The target is ribosomal-protein-alanine acetyltransferase from Mycolicibacterium.

Target sequence: MGWVDPPTEAEVAELLDATVDAVVTGDAALLVAEVDGQPAGFAYWRRYARPTHRPHADVEKVAVDPRWQGLGIGRLLMQGLIRAATESHVEVLTLDLRADNKRAARLYESLDFKRYGVLERFVAVGELRYDKLFYALDLRRLP

Starting nanobody, numbered sequentially along the chain: EVQLVESGGGLVQAGGSLRLSCVASGIIPDDSWIAWYRQPPGNERDWVATIILGFAFYADSVKGRFTVSRDNAKNTLYLQMNSLEPEDTATYYCWDDEDQIWGQGTLVTVSS

The structures and changes in binding described here were all computed, not measured.

The first step combined W33H, L53F and D97F, and this variant was a weaker predicted binder than the starting design. The binder's Trp33 had covered the target's Pro39 to Phe42 stretch and Asp65, while its Leu53 grazed target Leu30 and its Asp97 rested on target Ala63. The variant had no reliable pose, so no single replacement could be blamed.

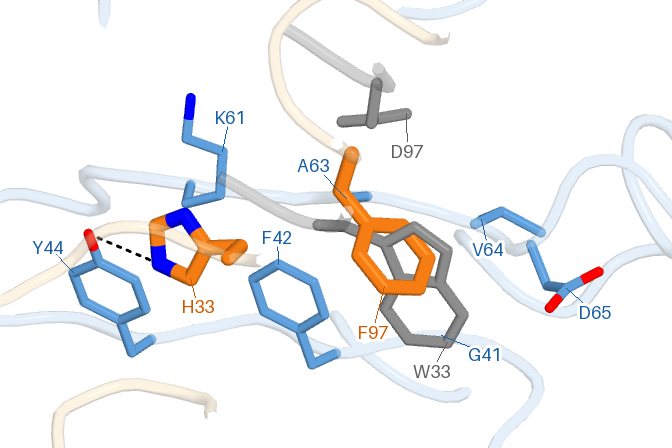
W33H and D97F near target Phe42, Lys61, Ala63 and Asp65, with old side chains in gray, new ones in orange and target residues in blue. Here and below, any dashes link polar atoms that lie close in one sampled model; some don't hold up in repeat predictions, and the text doesn't count them.

The binder with D31S, F57Y and D97S underperformed the working design in the prediction. Its Asp31, in CDR1, had hydrogen-bonded to target Tyr44 and leaned on Lys61, and its Phe57, in CDR2, had touched target Pro39. Two negative charges went at once, and no dependable pose emerged.

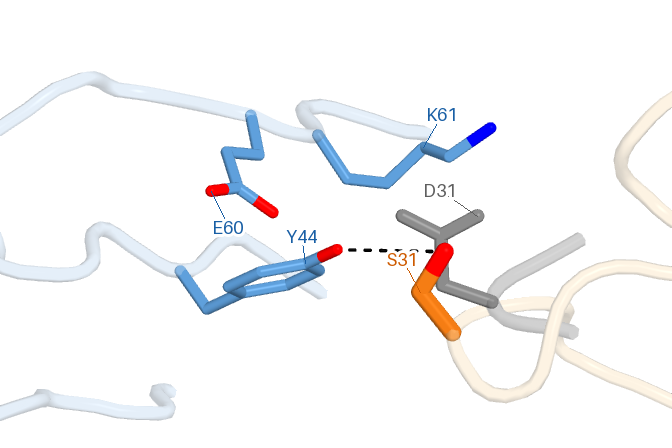
D31S beside target Tyr44, Glu60 and Lys61.

Together, D31E, W95L and Q100I destabilized the modelled complex. In the binder's CDR3, Trp95 had rested against target Pro66, and Gln100 had hydrogen-bonded to target Gln69. Leucine offers less surface and isoleucine's side chain cannot hydrogen-bond, but the pose was too uncertain to show what mattered.

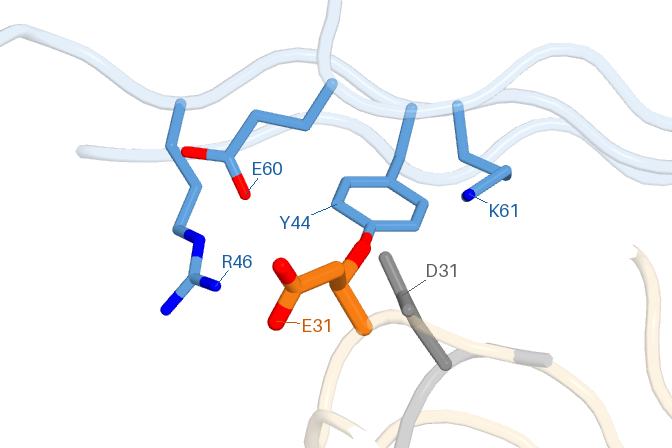
D31E with target Tyr44, Arg46, Glu60 and Lys61.

On its own, D31S hindered predicted binding, again leaving no trustworthy pose. Serine removed a like charge near target Glu60, but also gave up the carboxylate beside Tyr44 and the positive Lys61. That carboxylate was probably worth more than any repulsion cost.

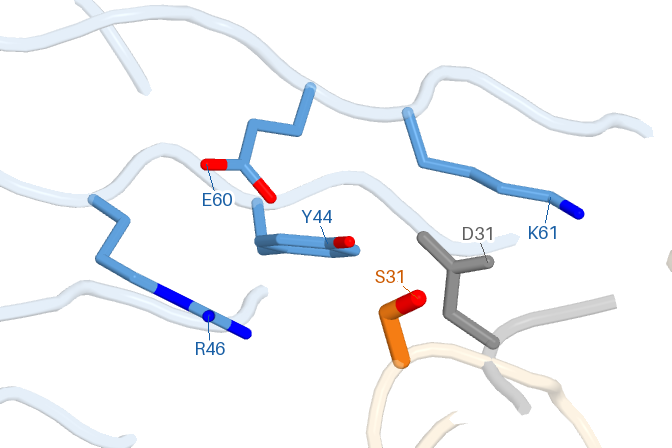
D31S among target Tyr44, Arg46, Glu60 and Lys61.

The D31W variant was also a weaker predicted binder than the working design, and could not be placed with confidence. A large aromatic ring apparently made a poor substitute for aspartate at this charged patch of the target.

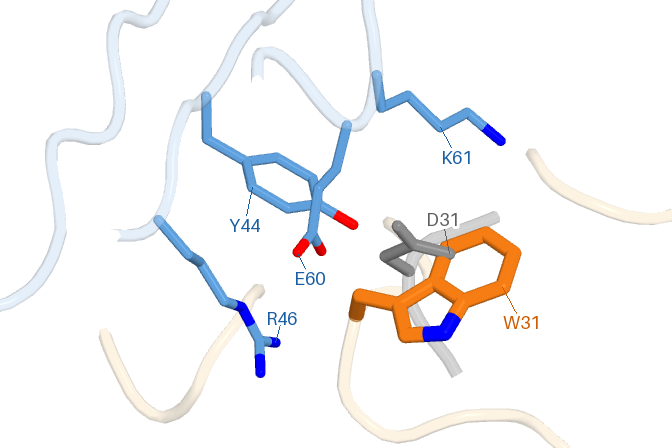
D31W near target Tyr44, Arg46, Glu60 and Lys61.

The binder with D31Y, S32A and W33R fell short of the working design in the model. Its Ser32 had made no steady contact, but the other replacements removed the acid facing target Lys61 and put a positive charge where a ring had met target Phe42. Either could have hurt, and the pose was unresolved.

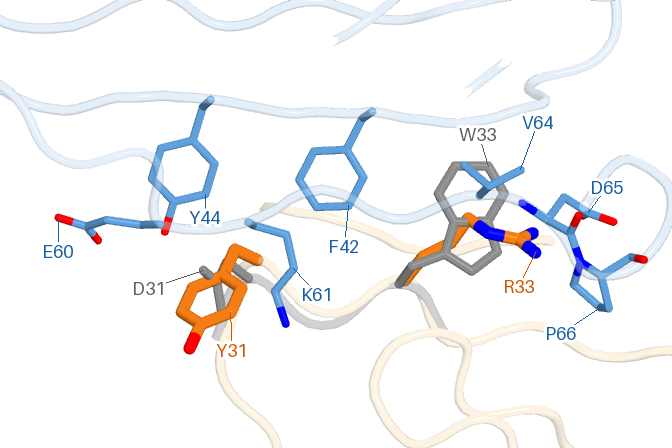
W33R and D31Y, laid onto the earlier design's pose, near target Phe42, Tyr44, Lys61 and Asp65.

Combining D31E, S32L and F57Y left the complex's predicted stability about unchanged. The binder's Glu31 still touched target Tyr44 but lost the hydrogen bond. Its Leu32 only brushed target Lys61, and its Tyr57 traded target Pro39 for a faint contact with Val32. A new salt bridge from binder Asp97 to Lys61 may have offset the losses. The working design stayed as it was.

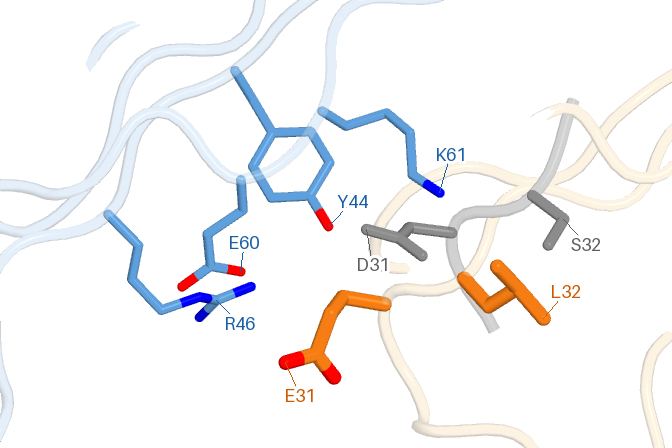
D31E and S32L beside target Tyr44, Glu60 and Lys61.

F57P was roughly neutral for predicted binding and was not kept. Proline lay against target Pro39 as phenylalanine had, suggesting that this contact did not require an aromatic side chain.

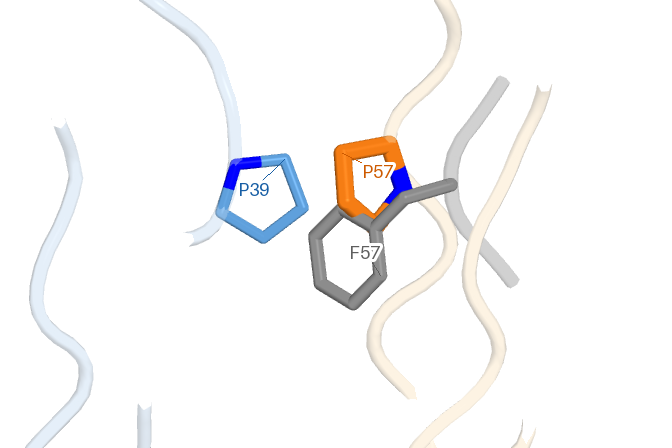
F57P next to target Pro39.

The F57L variant was a weaker predicted binder than the working design and had no settled pose. Leucine is hydrophobic too, and the contacts did not explain why it fared worse than proline opposite target Pro39.

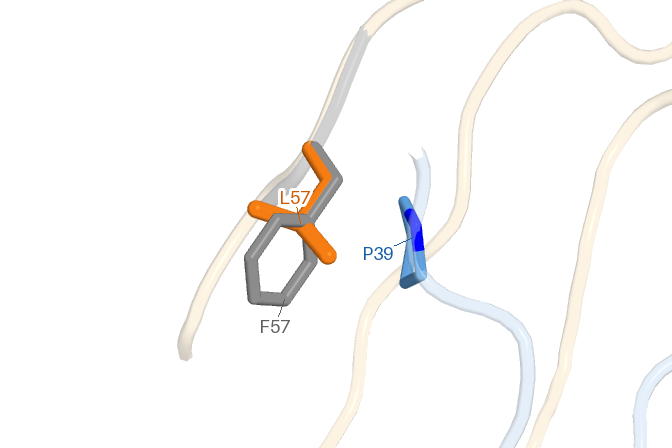
F57L, laid onto the earlier design's pose, beside target Pro39.

The binder with I52F was predicted to outbind the working design by a wide margin, and took its place. In CDR2, Ile52 had touched only target Phe42, whereas phenylalanine reached Val32 as well. The larger ring probably filled this hydrophobic strand surface better. Elsewhere, binder Leu53 settled against Phe42, Trp33 hydrogen-bonded to target Asp65, and Asp97 formed a salt bridge with target Lys61.

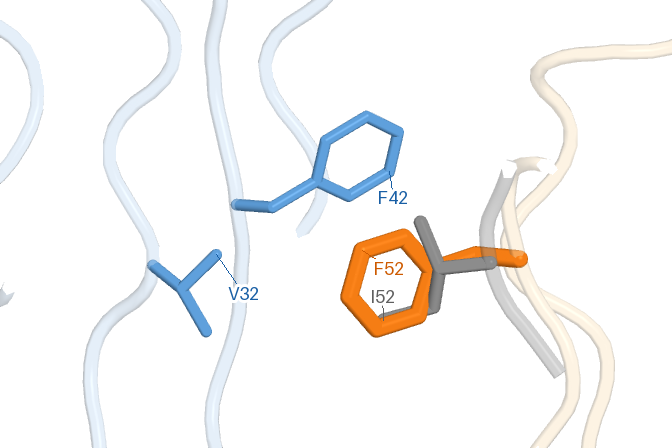
I52F with target Val32 and Phe42.

Q100D destabilized the computed complex. The binder's Gln100 had hydrogen-bonded to target Gln69, while the shorter, charged aspartate lay against Pro66 instead. The pose shifted, adding some contacts, including a backbone hydrogen bond from binder Asp31 to target Lys61. But binder Phe52 left target Val32 and Trp33 lost its bond to target Asp65, losses that seemingly outweighed the gains.

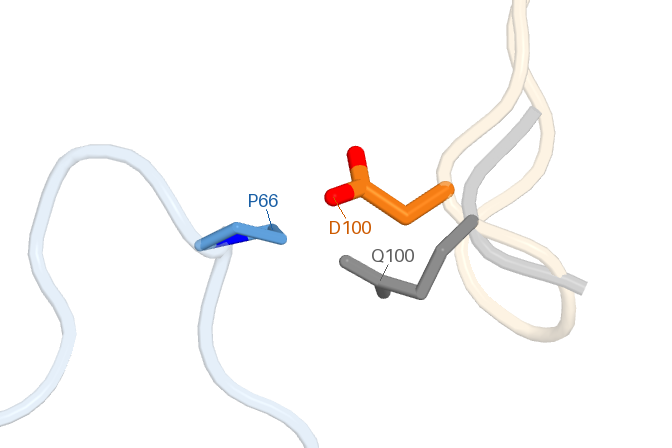
Q100D near target Pro66, with the old binder laid onto the new pose.

D31R severely hindered predicted binding. Arginine still touched target Lys61, now pairing like charges, and gave up the hydrogen bond and packing with Tyr44. The binder's Phe52 also slipped from target Val32 to Leu30. Although target Glu60 was nearby, the site seemed to prefer an acid.

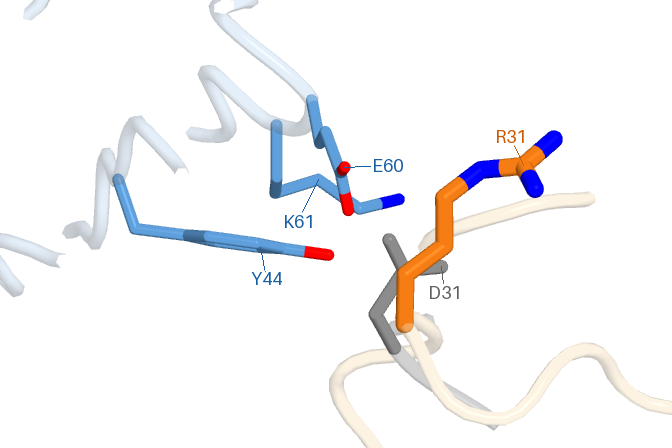
D31R beside target Tyr44, Glu60 and Lys61.

The variant with F55L, F57Y and Q100D was a weaker predicted binder than the working design. Its Leu55 found target Leu30, where Phe55 had made no steady contact, and its Tyr57 spread from target Pro39 onto Val32 and Phe42. Yet the bond to target Gln69 was gone, and the pose shifted with the same losses seen for Q100D alone, making that replacement the likely cause.

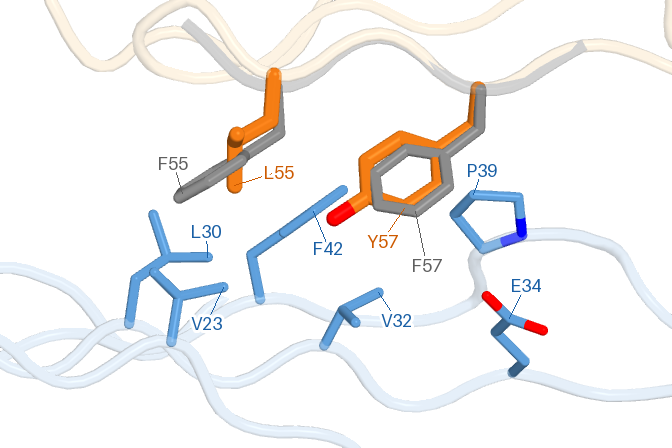
F57Y and F55L near target Leu30, Val32, Pro39 and Phe42, with the old binder laid onto the new pose.

The binder with F52K fell far below the working design in predicted binding and lacked a credible pose. Lysine put a charge where the ring had covered target Val32 and Phe42, a hydrophobic surface that presumably could not compensate for burying it.

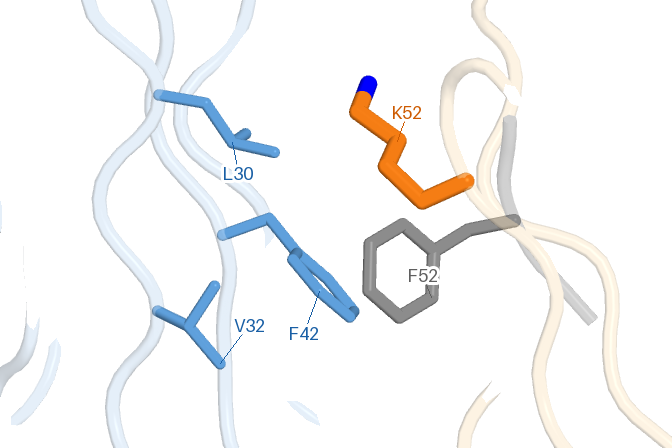
F52K with target Leu30, Val32 and Phe42.

T50N greatly destabilized the modelled complex. The binder's Thr50, in CDR2, had only skimmed target Pro39 and Asp65, and asparagine skimmed just Pro39. The salt bridge from binder Asp97 to target Lys61 also disappeared, but these modest changes did not fully explain so large a drop.

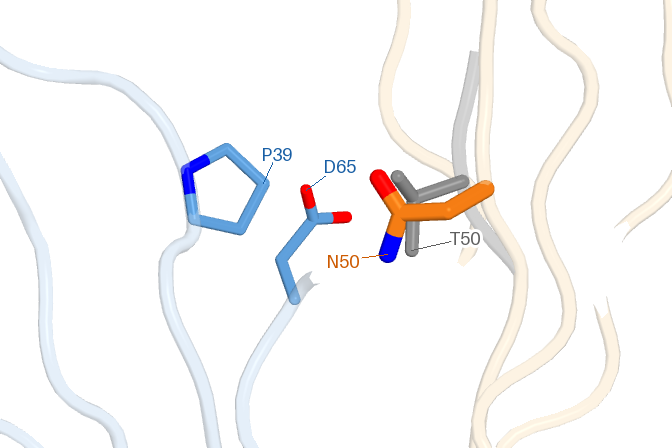
T50N near target Pro39 and Asp65.

Together, W33M, F57Y and Q100N helped predicted binding and were carried forward. The binder's Met33 kept tryptophan's contacts with target Gly41, Phe42, Ala63 and Asp65, while giving up Pro39, Ala40 and the hydrogen bond to Asp65. Its Tyr57 stayed on target Pro39, now joined by Thr50, and its Asn100 preserved the hydrogen bond to target Gln69. Flexible methionine may have let the surfaces fit more closely, though none of these replacements was tested alone.

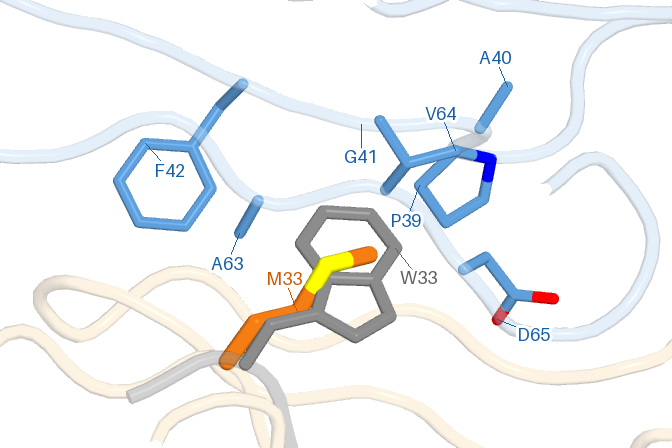
W33M with target Pro39, Gly41, Phe42, Ala63 and Asp65.

That variant was the best overall. With I52F, W33M, F57Y and Q100N, it had a confidently modelled interface and was predicted to bind far better than the starting nanobody.

Final sequence: EVQLVESGGGLVQAGGSLRLSCVASGIIPDDSMIAWYRQPPGNERDWVATIFLGFAYYADSVKGRFTVSRDNAKNTLYLQMNSLEPEDTATYYCWDDEDNIWGQGTLVTVSS

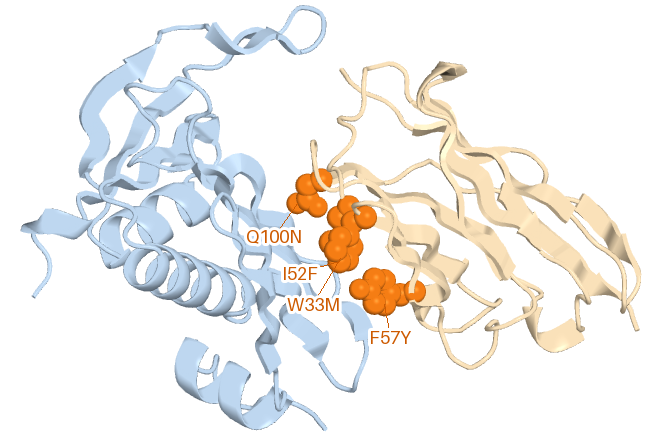
The whole final complex, with the target in pale blue, the binder in pale orange and side chains that differ from the start as orange spheres.

For this target, the predictions favor hydrophobic cover on the strands, flanked by well-placed polar groups. The clearest gain came from phenylalanine at binder position 52, spanning target Val32 and Phe42, with binder Leu53 and Met33 also meeting Phe42. Target Lys61 appears to want acids, supplied by binder Asp31, Asp97 and Glu98, with Asp31 also hydrogen-bonding to target Tyr44. At binder position 100, the models favor a neutral amide that can bond to target Gln69.

Opposite target Pro39, they favor keeping binder Thr50 and a ring at position 57, whether phenylalanine, tyrosine or proline. The binder's framework residues Tyr37, Trp47 and Trp102, along with Trp95, met the target's Asp65 to Arg67 loop, though none was varied alone. The replacements to avoid, by these predictions, are lysine at binder position 52, serine, tryptophan or especially arginine at 31, asparagine at 50, leucine at 57 and aspartate at 100.